# Side-chain replacements in a minibinder against a Streptomyces AraC/XylS-type protein

The target was an HTH araC/xylS-type domain-containing protein from Streptomyces.

Target sequence: MSSSARHSIEDYVDTTIAERPRVSDLARVAGLSPDYFTRVFRRTFGMPPREWIVRRRIQRAALLLDQADRSVAQVAAALGYTDSFLFSRQFKAVMGVAPQNYRSR

Starting minibinder sequence: MDREFRREAREIVEEITRGFLRAAREDLREFRRDVRRGRGDVRDLYRRFVDDLRDDFGAYLDFVRDALRDLRDRYRRRRRRR

Predicted structure:
Amino acid sequence: MSSSARHSIEDYVDTTIAERPRVSDLARVAGLSPDYFTRVFRRTFGMPPREWIVRRRIQRAALLLDQADRSVAQVAAALGYTDSFLFSRQFKAVMGVAPQNYRSR
Amino acid sequence: MDREFRREAREIVEEITRGFLRAAREDLREFRRDVRRGRGDVRDLYRRFVDDLRDDFGAYLDFVRDALRDLRDRYRRRRRRR
Repeated sequence: MSSSARHSIEDYVDTTIAERPRVSDLARVAGLSPDYFTRVFRRTFGMPPREWIVRRRIQRAALLLDQADRSVAQVAAALGYTDSFLFSRQFKAVMGVAPQNYRSR
Repeated sequence: MDREFRREAREIVEEITRGFLRAAREDLREFRRDVRRGRGDVRDLYRRFVDDLRDDFGAYLDFVRDALRDLRDRYRRRRRRR
């Protein structure tokens, strides 16, 4: 995948992180068919596109939790989660600790 | 205490409780799946299940506390504006 296409994908996801960007939208940004995009994305980023998006969303959540002006539930809602327990589960999977324990560090 | 506040508090707690029960059911389902598939020592799988359940319950307590605090703050603001 070209360096330009990589940057366009990263910028698109970071801009739309709370709007839950779709894999098909990433493929369109890269100018690739969906099937080909998924294969090339995996080679370029080392993981499937959906997993990569979840990781970036959780990394943003960690930054918001460090600011200490929102509850865990408020951070989850700000990132487009309708299920706070799903958020907590995904956060623990990516960061290694539950979000309520991350803040108390 | 205001009848409306108590009704809203009950509804919020019930919603969060349903979310916790879904999360706990997923924790159990994952544990049973891992045991069935032979994904390691059963004692380690059990410890992971208990840890996940404990985290879900901790989250439940935090969500209830924060939600009730937010509701009380909204109720206080409405009374002040009168």

All structures and binding outcomes described here were predicted by computer rather than measured.

1. The first mutant carried E26L and D70R. It was predicted to bind better than the starting design and became the template, the best design so far. Leucine 26, like the glutamate before it, only grazed target R89, while arginine 70 lightly touched target S71 as well as Q74. Binder D66 gained a hydrogen bond to target S71, which may have contributed, although neither replacement could be credited alone.

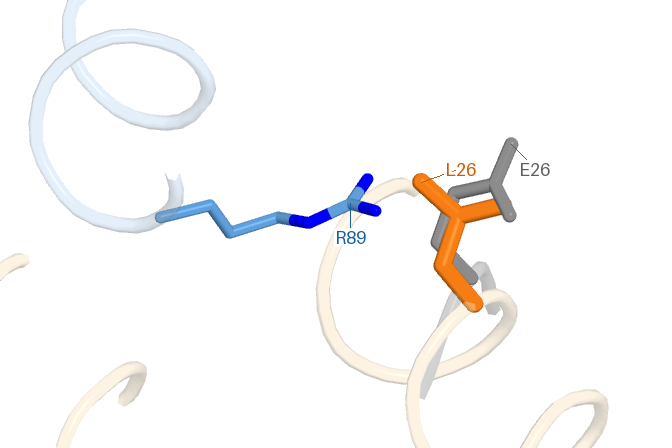
E26L beside target R89, with the old side chain in gray, the new one in orange and the target in blue. Only one of the repeated predictions is pictured each time, with dashes for its possible hydrogen bonds; the description keeps to bonds found in a majority of the models.

2. E30D and A59P together were predicted to be severely damaging. In the template, binder E30 formed a salt bridge with target R89, and binder A59 rested against target F85. The mutant could not be placed reliably on the target. Aspartate has a shorter reach than glutamate, and proline disrupts helical hydrogen bonding, so either could have been responsible.

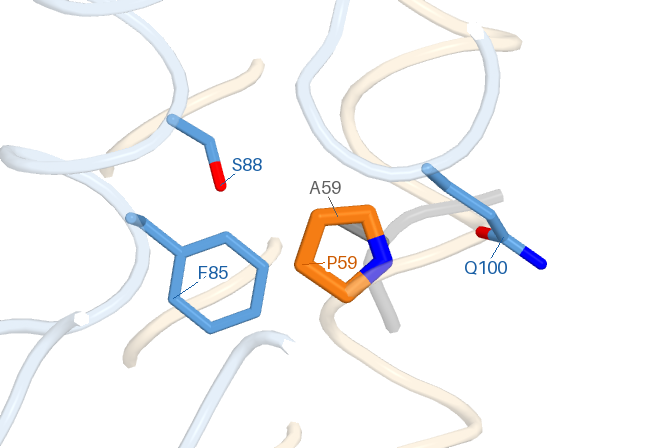
A59P with target F85, S88 and Q100.

3. The predicted effect of A23L with D55S was strongly negative, and no dependable complex emerged. Binder A23 had lain against target F85. Binder D55 had contacted target K92 and A98, forming a salt bridge with the lysine and a backbone hydrogen bond to target Q100. Serine could not supply that charge, and leucine may have crowded the phenyl ring.

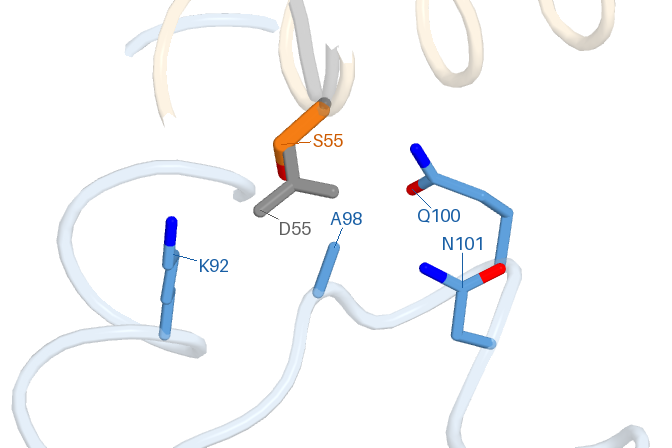
D55S overlaid on the template's pose, with target K92, A98, Q100 and N101.

4. A23V and D51Q were predicted to boost binding, and both entered the template. Valine kept the contact that alanine had made with target F85, and glutamine, like aspartate, only brushed target K92. These nearly unchanged contacts did not explain the gain.

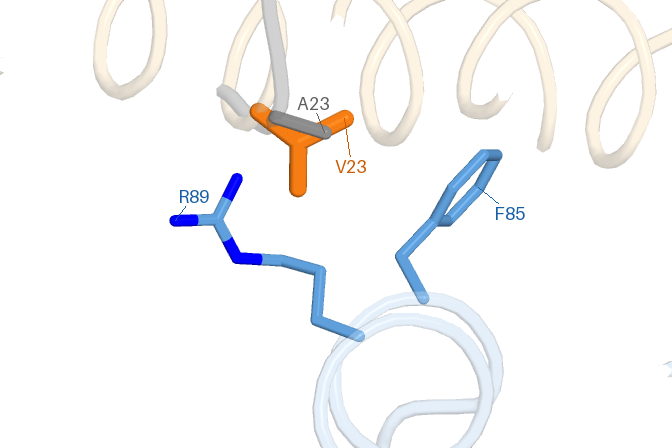
A23V with target F85 and R89.

5. The reversion V23A, combined with D62N, was predicted to be tolerated, with no clear gain, so the template stood. Residue 23 still met target F85, and residue 62 still lay against target Q100. Asparagine is close to aspartate in size and shape, which may have preserved the latter contact without the charge.

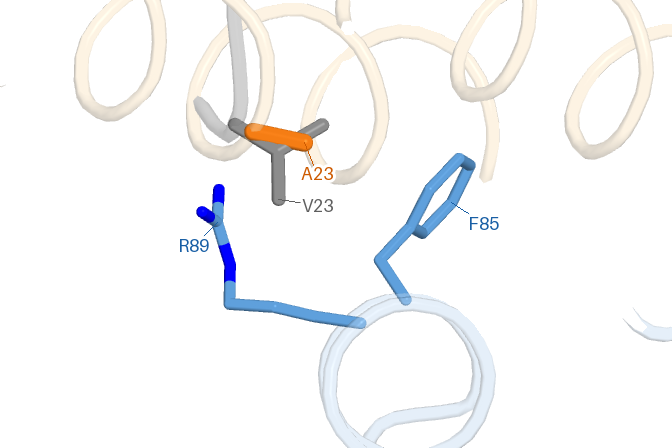
V23A with target F85 and R89.

6. With L26W and D66Q, predicted affinity was far lower and the binding geometry was uncertain. Binder L26 had been at the fringe of target R89, whereas binder D66 had sat against target S71 and hydrogen-bonded to it. The longer glutamine may have misplaced that bond, or the bulky tryptophan may have fitted poorly near the arginine.

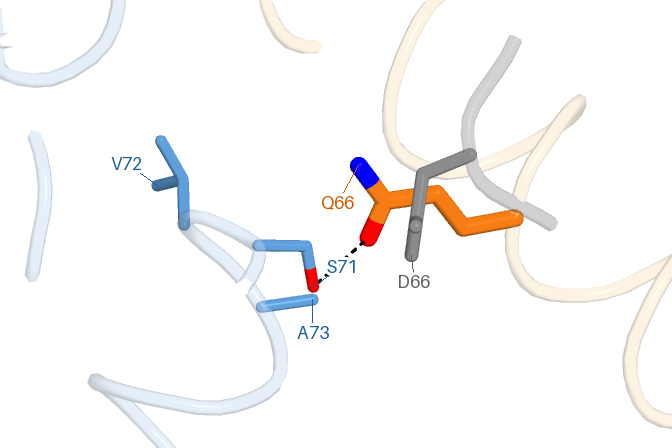
D66Q with target S71, V72 and A73.

7. D52H and A59D were predicted to diminish binding sharply, leaving no credible bound arrangement. Histidine removed the carboxylate through which binder D52 had paired with target K92. Binder A59 had lightly touched target F85, S88 and Q100, and an aspartate there may have been costly to shield from water beside an aromatic ring.

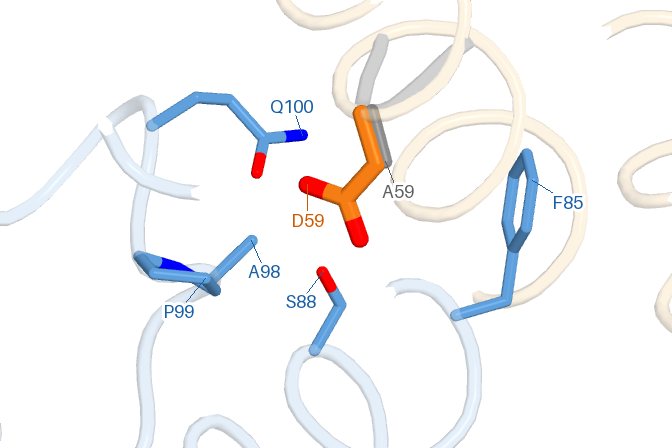
A59D overlaid on the template's pose, with target F85, S88 and Q100 among its neighbours.

8. I16T with D62H had a negative predicted effect and was not retained. Threonine kept isoleucine's contact with target F85, but offered a smaller, more polar surface. Residue 62 exchanged target Q100 for target V72, and binder D66 lost its packing against target S71. Poorer cover of the ring, the rearrangement along binder helix 2, or both could have accounted for the decline.

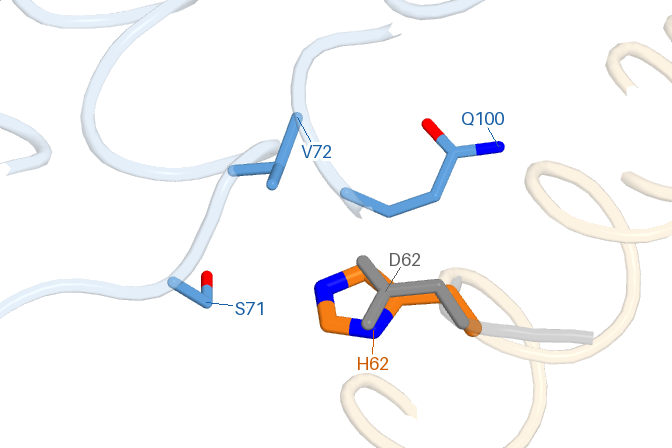
D62H with target S71, V72 and Q100.

9. The mutant bearing F20I and D55P was predicted to bind far more weakly, and its position on the target was unresolved. Binder F20 had provided an aromatic partner for target F85, which isoleucine might not have matched. Proline removed the charge that binder D55 had presented to target K92, and may also have distorted helix 2 near target A98 and Q100.

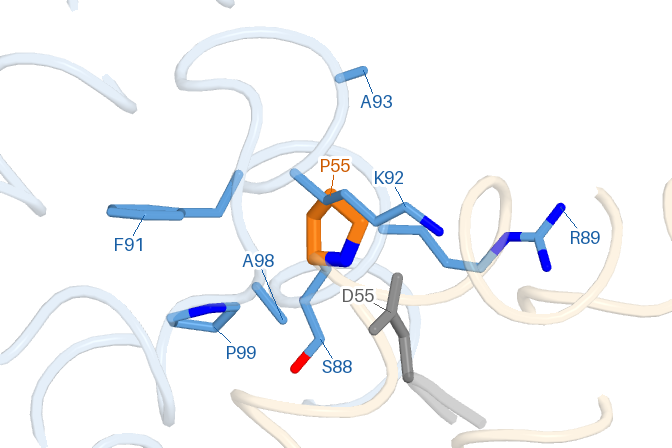
D55P overlaid on the template's pose, with target residues including S88, K92 and A98.

10. L26M and Q51M left predicted affinity about the same and were not carried forward. Binder L26 and Q51 had only skimmed target R89 and K92, respectively, and neither methionine made a lasting contact. Those marginal contacts therefore appeared to contribute little.

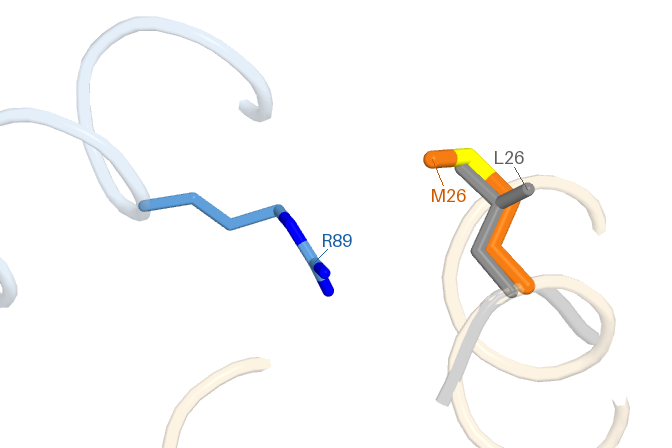
L26M with target R89.

11. D41P together with D62N was predicted to be highly damaging. Binder residue 41, in a loop, had no stable target contact before or after, and residue 62 loosened against target Q100. Binder I16 and Y60 lost their packing with target F85, and binder D66 lost its hydrogen bond to target S71. Because D62N had been tolerated alongside V23A in mutant 5, a plausible inference was that the loop proline shifted the helices, although it was never tested alone.

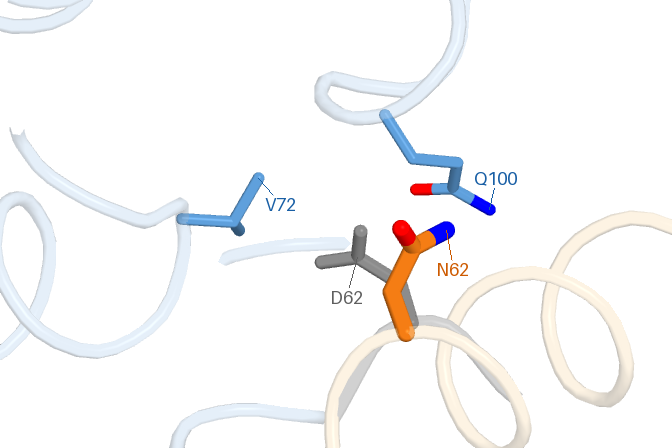
D62N with target V72 and Q100.

12. Predicted affinity fell steeply with I16A and D52E, and no reliable complex was obtained. Alanine removed much of the hydrocarbon that binder I16 had laid against target F85. Glutamate retained the charge of binder D52, but its extra methylene may have spoiled the geometry of the salt bridge with target K92.

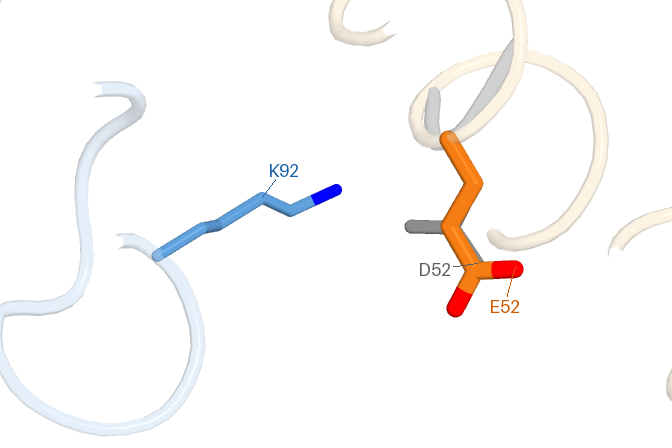
D52E overlaid on the template's pose, with target K92.

13. For D27L with A59V, the predicted effect was strongly negative, and the mutant had no well-defined placement. Leucine could not reproduce the salt bridge from binder D27 to target R89. The branched valine may also have been too wide for the space that binder A59 had occupied beside target F85, S88 and Q100.

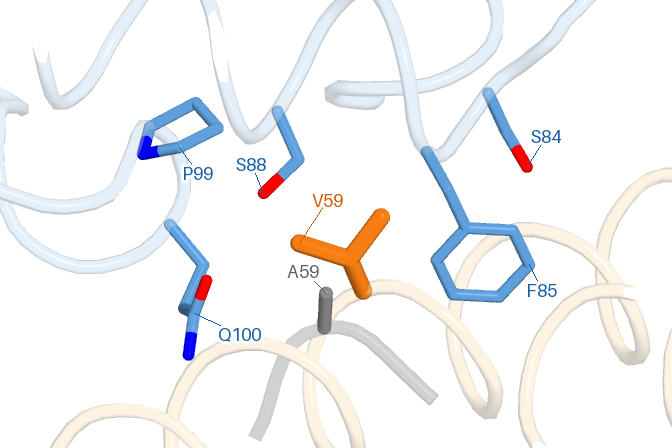
A59V with target S84, F85, S88, P99 and Q100.

14. G19W and D66Y were predicted to diminish binding greatly, and the new contacts could not be assigned. Binder G19 had just reached target F85, so there may have been little room for an indole. Tyrosine replaced the short carboxylate that had hydrogen-bonded to target S71 with a large ring, another possible source of crowding.

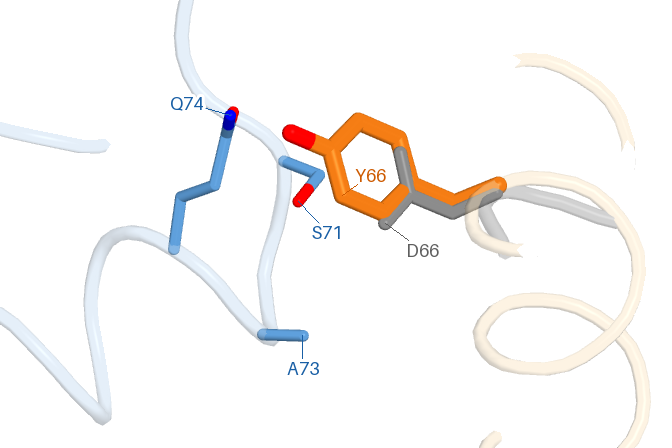
D66Y overlaid on the template's pose, with target S71, A73 and Q74.

15. Combining G19I with F63V gave much lower predicted affinity and no trustworthy bound structure. Binder F63 had spanned target V72, A73, S84 and F85, a patch that valine was probably too small to cover. Isoleucine at position 19 also added bulk where glycine had grazed target F85, so a cavity and a clash were both possible.

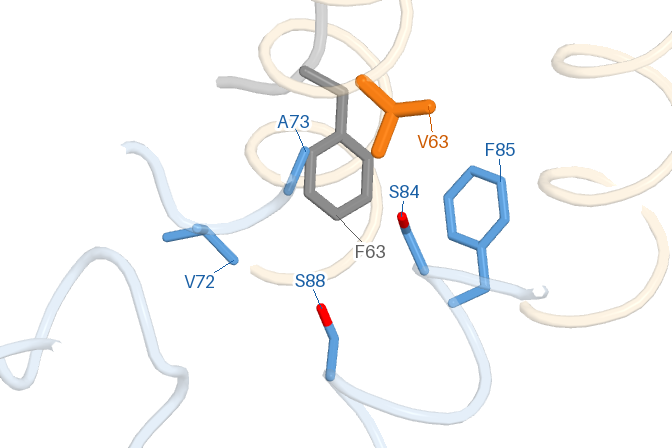
F63V with target V72, A73, S84, F85 and S88.

16. G19V paired with D55M was predicted to be very damaging, and the binding mode was left undefined. Methionine might have reached target K92 and A98, but could not replace the salt bridge made by binder D55. Valine may also have crowded target F85. As in the two preceding mutants, the second replacement obscured the cost of enlarging binder G19.

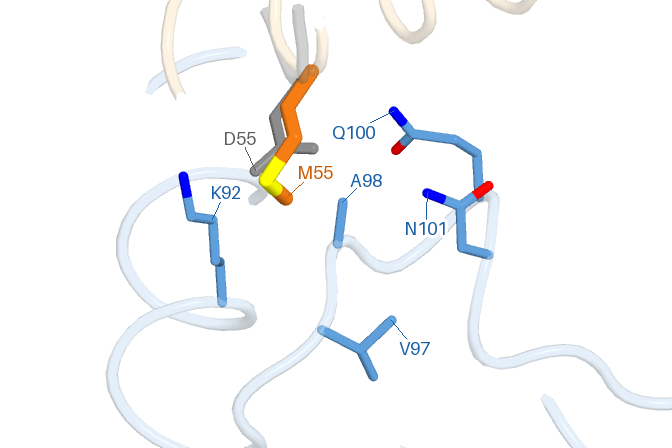
D55M overlaid on the template's pose, with target residues including K92, A98 and Q100.

17. V23A with D56T was predicted to be advantageous, and this mutant became the template. Alanine maintained the contact with target F85. Binder D56 had formed a salt bridge with target R89, whereas threonine lightly touched target F85. Since V23A had been part of a neutral pair in mutant 5, D56T was the likelier contributor, though it was not isolated. An uncharged residue may have suited the edge of the ring better, with binder D27 and E30 already serving the arginine.

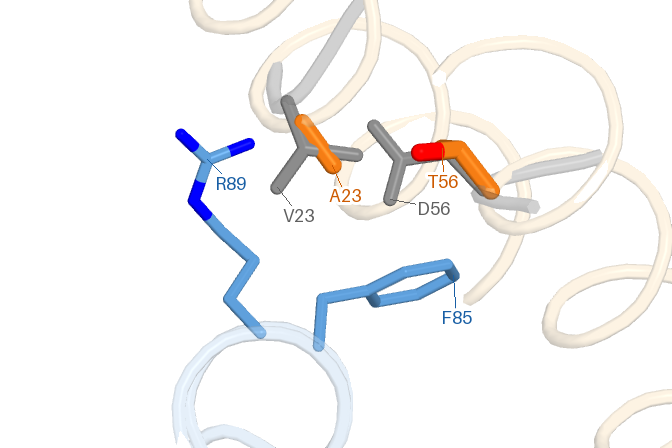
V23A and D56T with target F85 and R89.

18. A23W and D52Y had a large negative predicted effect relative to the new template, with no convincing fit to the target. Tryptophan may have overfilled the site where binder A23 met target F85, while tyrosine removed the charge that had linked binder D52 to target K92.

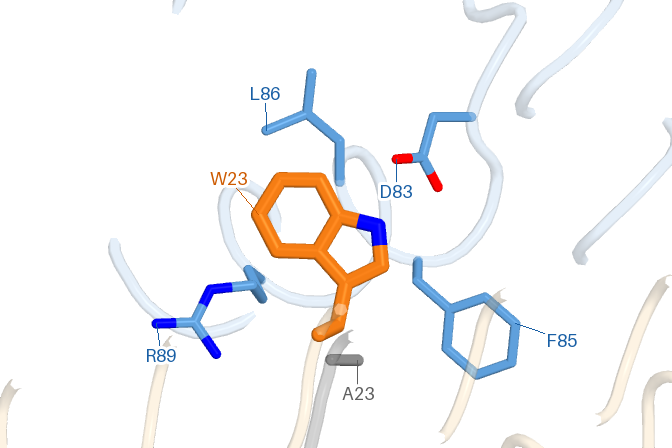
A23W overlaid on the template's pose, with target D83, F85, L86 and R89.

The best design was mutant 17, which carried E26L, D51Q, D56T and D70R, with position 23 restored to alanine. Its predicted binding was far better than that of the starting design, although confidence in the modelled interface was only moderate.

Final sequence: MDREFRREAREIVEEITRGFLRAARLDLREFRRDVRRGRGDVRDLYRRFVQDLRDTFGAYLDFVRDALRRLRDRYRRRRRRR

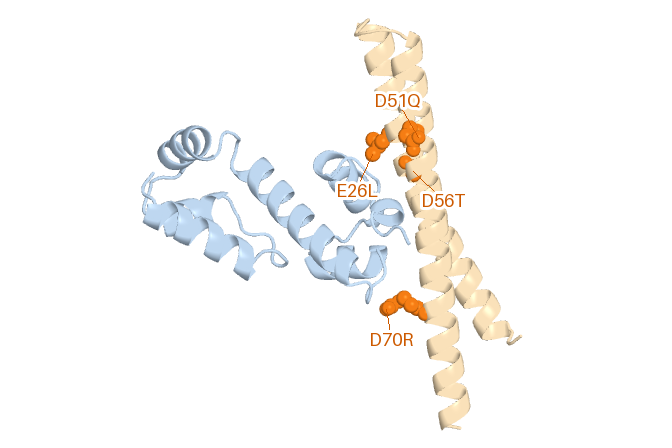
The final complex, with the target in pale blue, the binder in pale orange and the side chains that differ from the start as orange spheres.

The predictions favored a binder that enclosed target F85 in nonpolar and aromatic side chains: I16, F20 and A23 from helix 1, and A59, Y60 and F63 from helix 2. Binder F63 also covered target V72, A73 and S84. The better designs kept small residues close to the ring, with glycine at 19, alanine or valine at 23, and alanine at 59.

Around this core, the favored designs paired binder D27 and E30 with target R89, and binder D52 and D55 with target K92. Binder D55 also made a backbone hydrogen bond to target Q100, against which aspartate or asparagine at 62 could rest, and binder D66 hydrogen-bonded to target S71. Acids were not favored everywhere: each gain accompanied the removal of negative charge, ending with leucine at 26 against target R89, glutamine at 51, threonine at 56 and arginine at 70.

The predictions argued against proline in helix 2 or at loop position 41, added bulk or charge at the small positions beside target F85, shrinking the large hydrophobic residues, and altering the acids at 27, 30, 52, 55 and 66. Because every mutant carried two replacements, these preferences remained inferences from pairs.